# Side-chain changes in a minibinder for a cyanobacterial DUF3768 protein

The starting design was a 65-residue minibinder, and the prediction could not settle on how it sat against its target, a DUF3768 domain-containing protein from Cyanophyceae.

The binder began with this sequence: SIRLEDQDGLFDFYMALAYEKLSPNYTPEDIDAILESKALGVKADVFKDDKYINLTALFQKVDAL

The target had this sequence: MTNQTEKNSTAQICALNDKFRQTFDAKLGKVVITQVVGCLNTNQLQKLLQAVKQFSDFNENNDPWKEHDMGKIELFDEKFFFKIDYFDRQKYQQGIGSEEPYNVDKTFRVMTIMLASEY

The predicted pose of the binder on its target:
């Protein structure tokens, strides 16, 4: 029964990350792209953002913590990553991470979309 | 000289991305025309820093139109 709380927290984190990735919900955090990704043309970037929203290829090799916080997308003969980082809402500008990623009131998410070579 | 052309191109690109959120059926040519009509007076550096471009801020700005 005590280990149930840890499993519940992971499931909550996963659900929040999926919601944030799928909707770009500004109440959960912000979505940024790198300058290099910003050089994609409009059609390419639209396809990349849609692929991020629709991403479901999570497995034991790429998602061992089962949080759905990062993934790799191959498009246009390039490799892209998305990654969700968890910051403390009050200390975000200091770059301090959240200790409660399941807690929306205390956690501000930043999803970064980049080339794999930039990671 | 680099800032004049590169910064305007990046701004037009961000506005095209924002308009795609409003109408996913827009072609690149449609978006270019919309950006040219809307580019006056809005600077791209409101939405970016040295490393990143803030899509959330850009989309929120477009949603307010």
């Amino acid at each position: 029964m005590t280990n149930q709380t840890e499993k519940n927290s992971t499931a909550q984190i996963c659900a929040l990350n999926d919601k944030f990735r799928q909707t770009f919900d500004a109440k959960l955090g912000k979505v940024v792209i790198t300058q290099v990704v910003g050089c994609l043309n409009t059609n390419q970037l639209q396809k990349l953002l849609q692929a991020v929203k629709q991403f479901s290829d999570f497995n034991e090799n790429n998602d061992p913590w089962k949080e759905h916080d990062m993934g790799k997308i191959e498009l246009f003969d390039e490799k892209f990553f998305f990654k969700i980082d968890y910051f403390d809402r009050q200390k975000y500008q200091q770059g301090i991470g959240s200790e409660e990623p399941y807690n929306v009131d205390k956690t501000f998410r930043v999803m970064t979309i980049m080339l794999a070579s930039e990671y | 000289s680099i800032r004049l052309e590169d910064q305007d191109g990046l701004f037009d690109f961000y506005m095209a991305l924002a308009y795609e959120k409003l109408s996913p059926n827009y072609t690149p040519e449609d978006i270019d025309a919309i950006l040219e009509s809307k580019a006056l007076g809005v600077k791209a550096d409101v939405f970016k820093d040295d490393k990143y471009i803030n899509l959330t801020a850009l989309f929120q700005k477009v949603d307010a139109l």

All structures and binding outcomes here were computational estimates, and none was measured. Each candidate carried one change and was compared with the current lead, the best design up to that point.

## I53A

The first candidate trimmed Ile53, in the binder's strand, to alanine. With no reliable placement, the isoleucine had no target partners we could name. The candidate came out behind in the prediction, and the starting design stayed. Its placement was also uncertain, so contacts could not explain the result, although alanine generally suits a strand less well than isoleucine does.

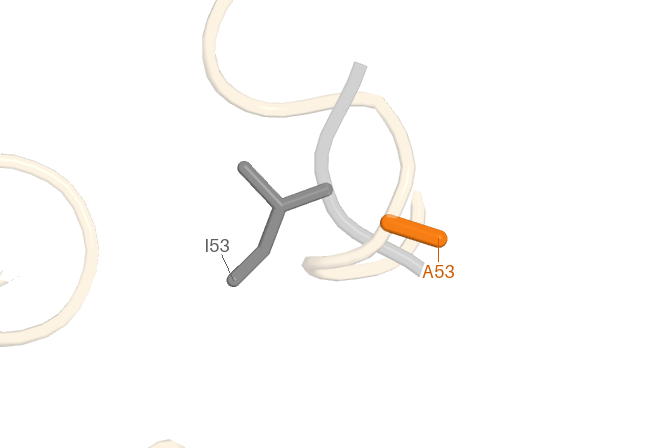
I53A, with the old binder laid onto the new pose, the old side chain gray and the new one orange; target residues, blue in the close-ups, are too distant to be drawn here. The close-ups each come from a single predicted structure, whose polar contacts are dashed; some don't hold up in repeat predictions, and the text doesn't count them.

## N54W

One position along the strand, the binder's small, polar Asn54, also without dependable contacts, became tryptophan. The prediction put this candidate behind the current lead. A large aromatic ring can bury a lot of surface, but the binder still found no definite position, and the cause of the setback remained unclear.

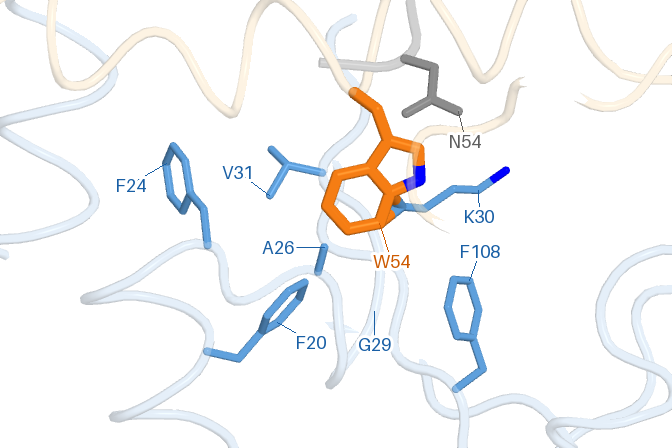
N54W, with nearby target residues including Phe24, Ala26, Lys30 and Val31.

## E20Y

In the binder's first helix, Glu20, whose partners were likewise unknown, gave way to tyrosine. The two designs came out about level in the prediction. Trading a negative charge for an aromatic ring left the docking unresolved, and the glutamate stayed.

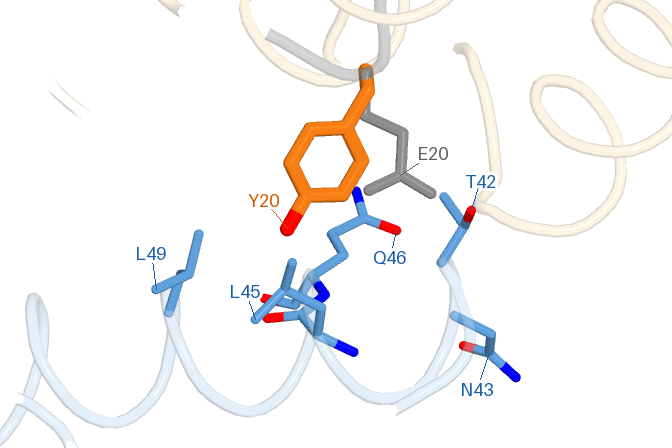
E20Y, with the target's Thr42, Asn43, Leu45, Gln46 and Leu49.

## L55W

Leu55, in the binder's third helix, was enlarged to tryptophan. What the leucine touched could not be read from the starting model. This candidate fell behind in the prediction and was dropped. The ring may have been too bulky, but with the binder still not reliably placed, that was only a guess.

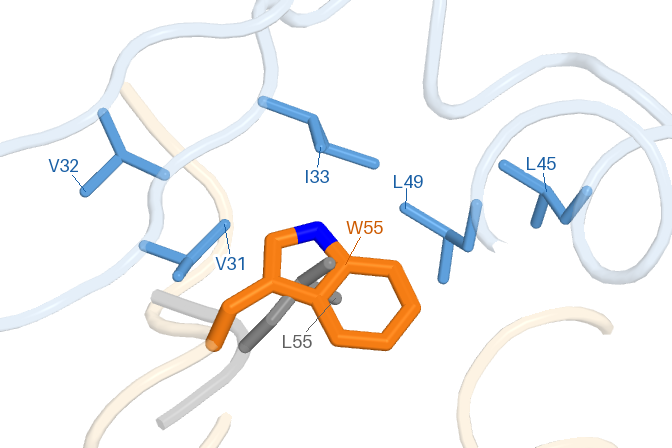
L55W, with the target's Val31, Val32, Ile33, Leu45 and Leu49.

## L40D

In the binder's second helix, hydrophobic Leu40, with no assignable target contacts, became negatively charged aspartate. The candidate came out far ahead in the prediction and became the current lead, so L40D was carried forward.

The binder now had a placement from which contacts could be read, yet Asp40 itself made no consistent contact with the target. The effect was therefore probably indirect. Perhaps removing a greasy side chain discouraged a competing arrangement, or perhaps aspartate better suited the binder's own fold.

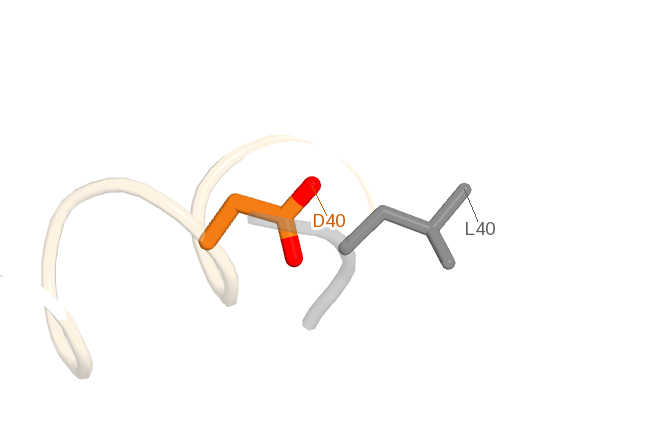
L40D, with the old binder laid onto the new pose and no target residue near enough to draw.

## A44E

Ala44, in the same binder helix, had no lasting contact with the target and was changed to glutamate. The prediction scarcely moved, and alanine was retained. Glu44 found no regular partner either, while the binder's Ile2 stopped resting against the target's Val36. Simply adding negative charge to this helix did not appear to be enough for a gain.

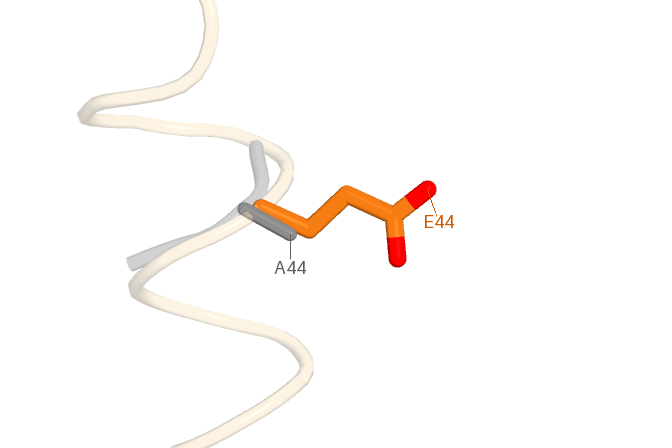
A44E, with no target residue within drawing distance.

## A16I

Back in the first helix, the binder's Ala16, which just grazed the target's Thr42, became isoleucine. This candidate finished roughly even with the current lead in the prediction and was not kept.

The larger side chain still only grazed Thr42. Elsewhere, a backbone hydrogen bond to the target's Gln35 passed from the binder's Asp50 to its Asp49. The binder also lost Ile2's contact with Val36 and Phe13's backbone hydrogen bond to Thr42. The added bulk apparently found little to cover.

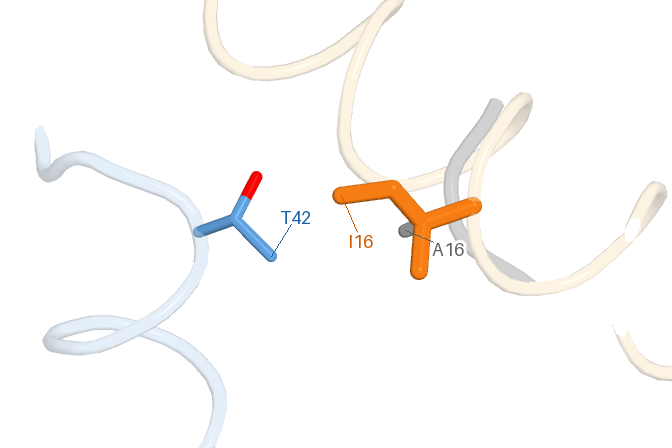
A16I, beside the target's Thr42.

## L55F

Next, the binder's Leu55 became phenylalanine. In the current lead, the leucine nestled against the target's Val31, Ile33 and Leu49, and its backbone formed a hydrogen bond with that of Val31. In the prediction, phenylalanine came out behind, so leucine stayed.

Phe55 kept the same partners and the hydrogen bond, though the binder's Ile2 left the target's Val36. That loss had also occurred in level candidates, making it a poor explanation. Since tryptophan had trailed too, this hydrophobic patch probably accommodated a branched aliphatic side chain better than a broad, rigid ring.

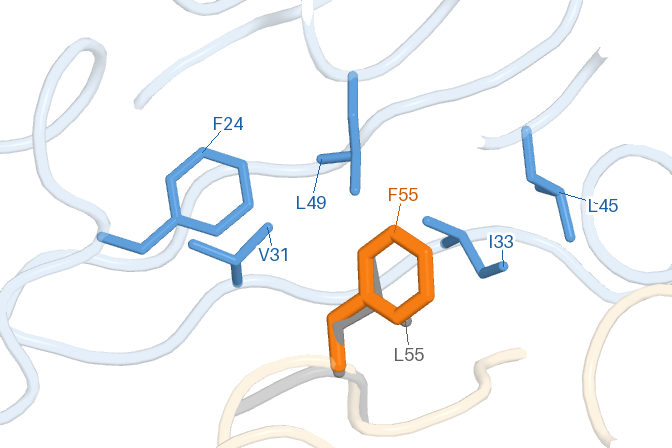
L55F, with the target's Phe24, Val31, Ile33, Leu45 and Leu49.

## L10I

Leu10, in the binder's first helix, shared a backbone-to-backbone hydrogen bond with the target's Gly38. It was replaced by its isomer, isoleucine. The prediction placed this candidate ahead, and L10I joined L40D in the current lead.

Ile10 kept the hydrogen bond, and the binder's Ile2 again came off the target's Val36, so the contacts offered no clear cause. Isoleucine branches closer to the backbone, which may have suited the surface at a glycine, where no side chain projects.

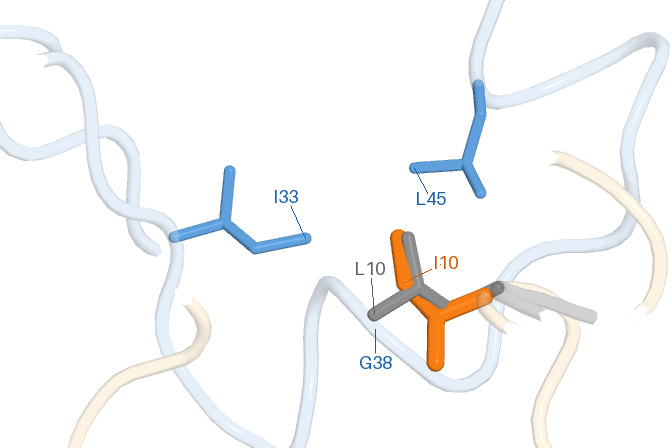
L10I, with the target's Ile33, Gly38 and Leu45.

## F13N

The binder's Phe13, a turn further along that helix, was changed to asparagine. It had lain across Thr42, Leu45, Gln46 and Leu49 on a helical face of the target, with a hydrogen bond from its backbone to Thr42. The candidate came out behind in the prediction and was set aside.

Asn13 packed only against Thr42, without the hydrogen bond, and the backbone bond between the binder's Ile10 and the target's Gly38 also disappeared. A short polar amide probably could not cover the leucines as the ring had.

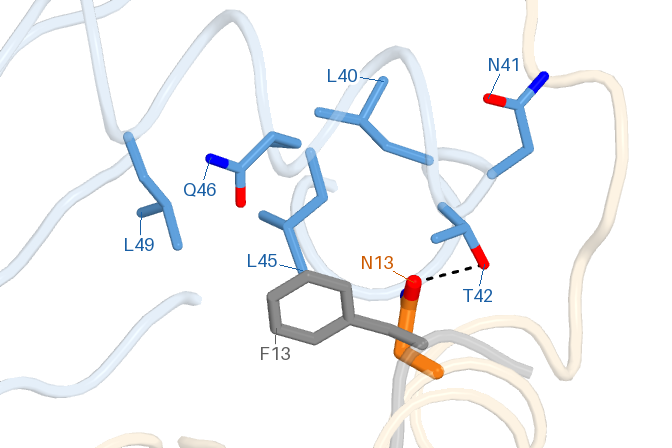
F13N, with target residues including Thr42, Leu45, Gln46 and Leu49.

## D8N

Asp8, in the binder's first helix, brushed the target's Gly38. Changing it to asparagine removed the charge while preserving the shape. Neither design pulled ahead in the prediction, so the current lead stood. Asn8 had no persistent target contact, although the binder's Lys51 gained a backbone hydrogen bond with the target's Gln35. The charge at this peripheral position seemed to matter little.

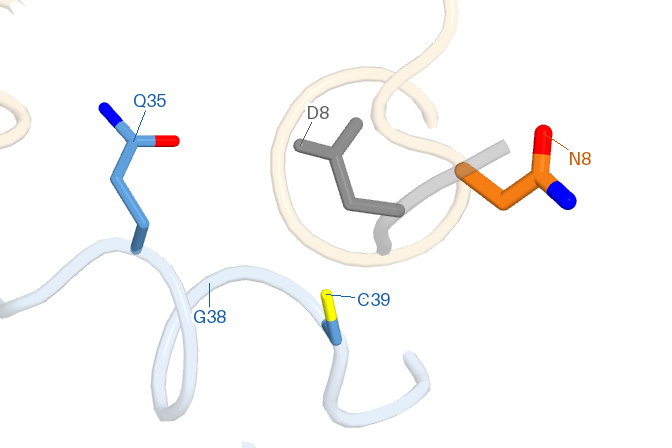
D8N, with the target's Gln35, Gly38 and Cys39.

## F13H

Histidine then replaced the binder's Phe13, whose contacts ran from the target's Thr42 through Leu45 and Gln46 to Leu49. The prediction left this candidate behind, and phenylalanine remained.

His13 held on to Thr42, Leu45 and Gln46 but lost Leu49 and the backbone hydrogen bond to Thr42. A new backbone bond between the binder's Lys51 and the target's Gln35 did not compensate. The smaller, more polar ring was probably a poorer match for this partly hydrophobic face.

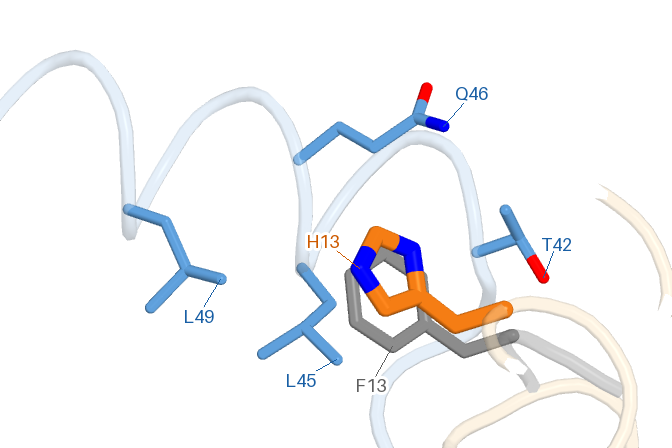
F13H, with the target's Thr42, Leu45, Gln46 and Leu49.

## K51R

Lys51 sat in a binder loop, in glancing contact with the target's Ile33, Thr34 and Gln35. It became arginine, keeping the positive charge. The predicted outcome was essentially a tie, and lysine stayed. Arg51 made a backbone-to-backbone hydrogen bond with Gln35, but lysine had done so in other candidates, so arginine seemed to offer nothing distinctive.

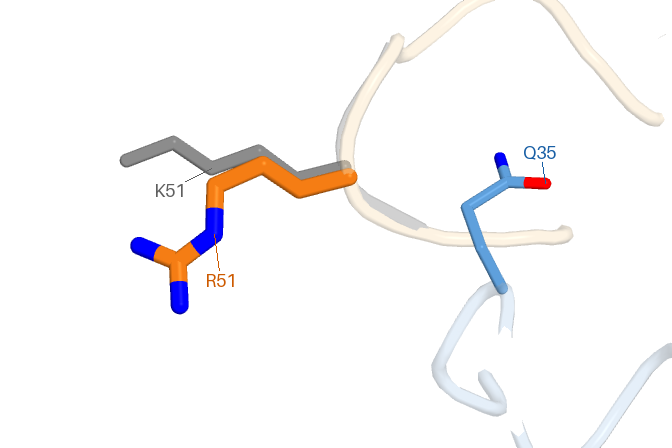
K51R, beside the target's Gln35.

## D12E

In the first helix, the binder's Asp12 lightly touched the target's Thr42 and was lengthened to glutamate. The candidate came out about level in the prediction and was not carried forward. Glu12 met Thr42 just as faintly, suggesting that the extra reach brought no useful partner into range.

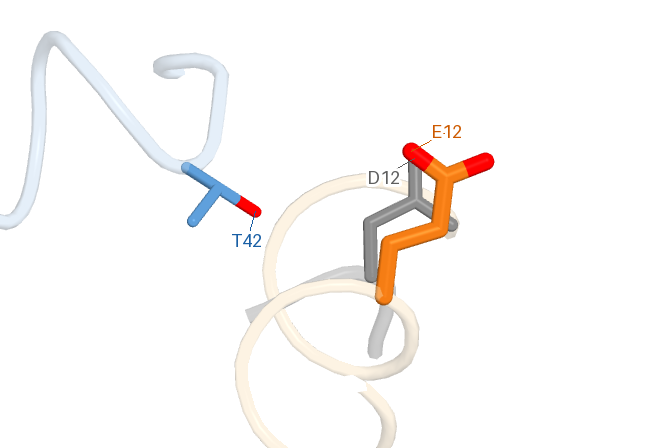
D12E, beside the target's Thr42.

## D6I

Asp6, early in the binder's first helix, had no regular contact with the target. It was changed to isoleucine. In the prediction, this candidate came out far ahead, and the current lead now carried D6I+L10I+L40D.

Ile6 settled against the target's Gln35, Gly38 and Cys39, while the binder's Ile10 gave up its backbone hydrogen bond with Gly38. Burying a carboxylate is costly because it must shed water, whereas a nonpolar side chain can lie comfortably against glycine and cysteine. The new packing probably more than repaid the lost bond.

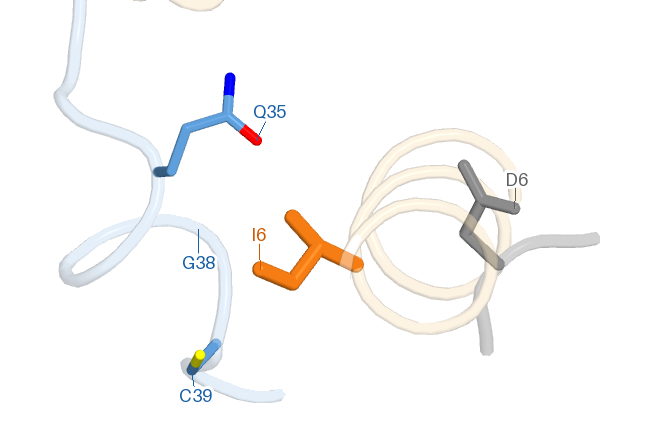
D6I, with the old binder laid onto the new pose and the target's Gln35, Gly38 and Cys39 drawn.

## F13L

In this lead, the binder's Phe13 rested on the target's Thr42, Leu45 and Gln46. Leucine took its place, keeping the position hydrophobic without a ring. The candidate ended up behind in the prediction and was dropped.

Leu13 touched the same residues, so the partners alone did not explain the difference. Taken with asparagine and histidine, the result suggested that this surface preferred a side chain both broad and nonpolar.

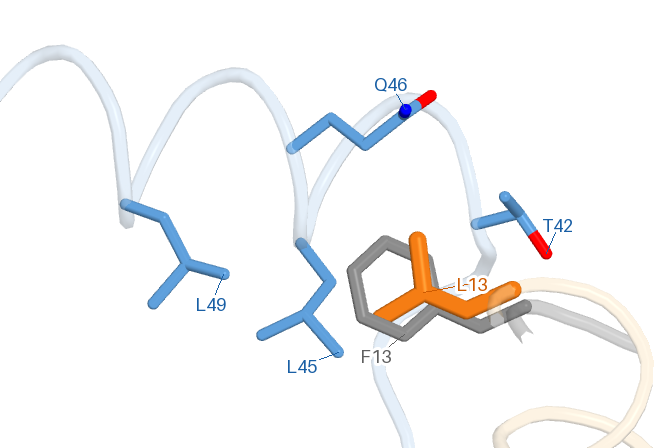
F13L, with the target's Thr42, Leu45, Gln46 and Leu49.

## R3S

Arg3, near the start of the binder's first helix, skimmed the target's Gln35 and was shortened to serine. The prediction hardly separated the two designs, leaving the current lead in place.

Ser3 still skimmed Gln35. The binder's Ile2 now packed against that glutamine while Ile53 ceased to, and Phe13 regained its backbone hydrogen bond to the target's Thr42. The long, charged side chain appeared dispensable.

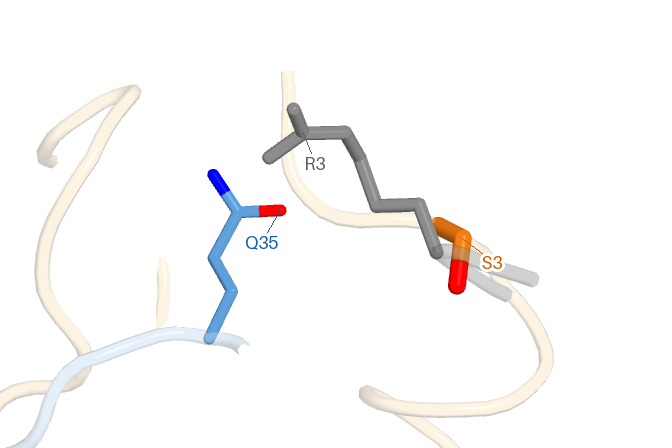
R3S, beside the target's Gln35.

## D12T

The binder's Asp12, still in marginal contact with the target's Thr42, became neutral, branched threonine. This candidate drew about level in the prediction, and aspartate was kept. Thr12 made the same slight contact. As with glutamate, the position seemed too peripheral for the side chain to count for much.

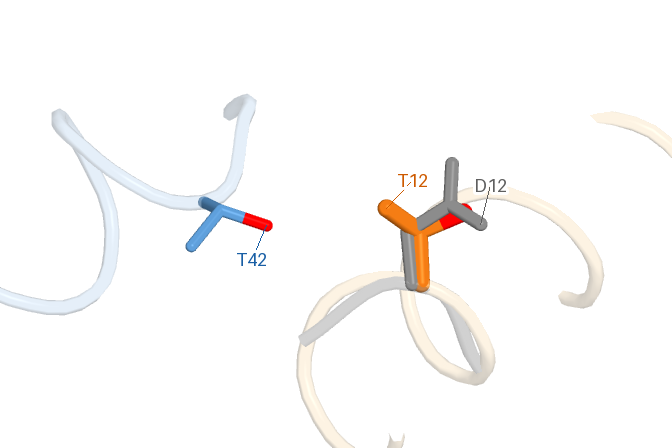
D12T, beside the target's Thr42.

## D6I+L10I+L40D

The best design overall combined these three changes. It came out far ahead of the starting design in the prediction, with a confidently modelled interface.

Its sequence was: SIRLEIQDGIFDFYMALAYEKLSPNYTPEDIDAILESKADGVKADVFKDDKYINLTALFQKVDAL

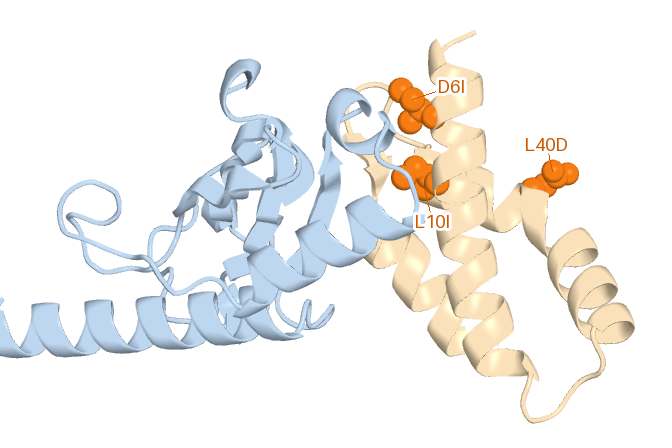
The whole final complex, with the target pale blue, the binder pale orange and the side chains changed by D6I+L10I+L40D as orange spheres.

So what did this target want from a binder? Along its helical surface, the predictions favored nonpolar side chains from the binder's first helix: Ile6 against Gln35, Gly38 and Cys39, Ile10 against Gly38, and Phe13 across Thr42, Leu45 and Gln46. Branched aliphatic side chains suited the first two positions, and a full phenyl ring suited the third.

Along the target's strand, the favored design paired backbone with backbone. The binder's Ile53 hydrogen-bonded to Ile33 and packed against Ile33 and Gln35, while its Leu55 bonded to Val31 and lay against Ile33 and Leu49. Medium-sized aliphatic residues seemed to suit both positions.

Other modelled contacts were never tested by a change. The binder's Asp50 made a backbone hydrogen bond to Gln35, and its Tyr52 covered Val32, Thr34 and Thr112. Its Thr56 bonded to Val31 and touched Ala26 and Lys30, and its Phe59 met the target's Phe24.

The predictions disfavored smaller or more polar residues at binder position 13 and aromatic bulk at 55. Alanine at 53 and tryptophan at 54 also trailed, though both were tried only while the placement was uncertain. The changes at 3, 8, 12, 16, 20, 44 and 51 made little difference. Away from the interface, the predictions strongly favored aspartate over leucine at 40, so a position could matter without steadily touching the target.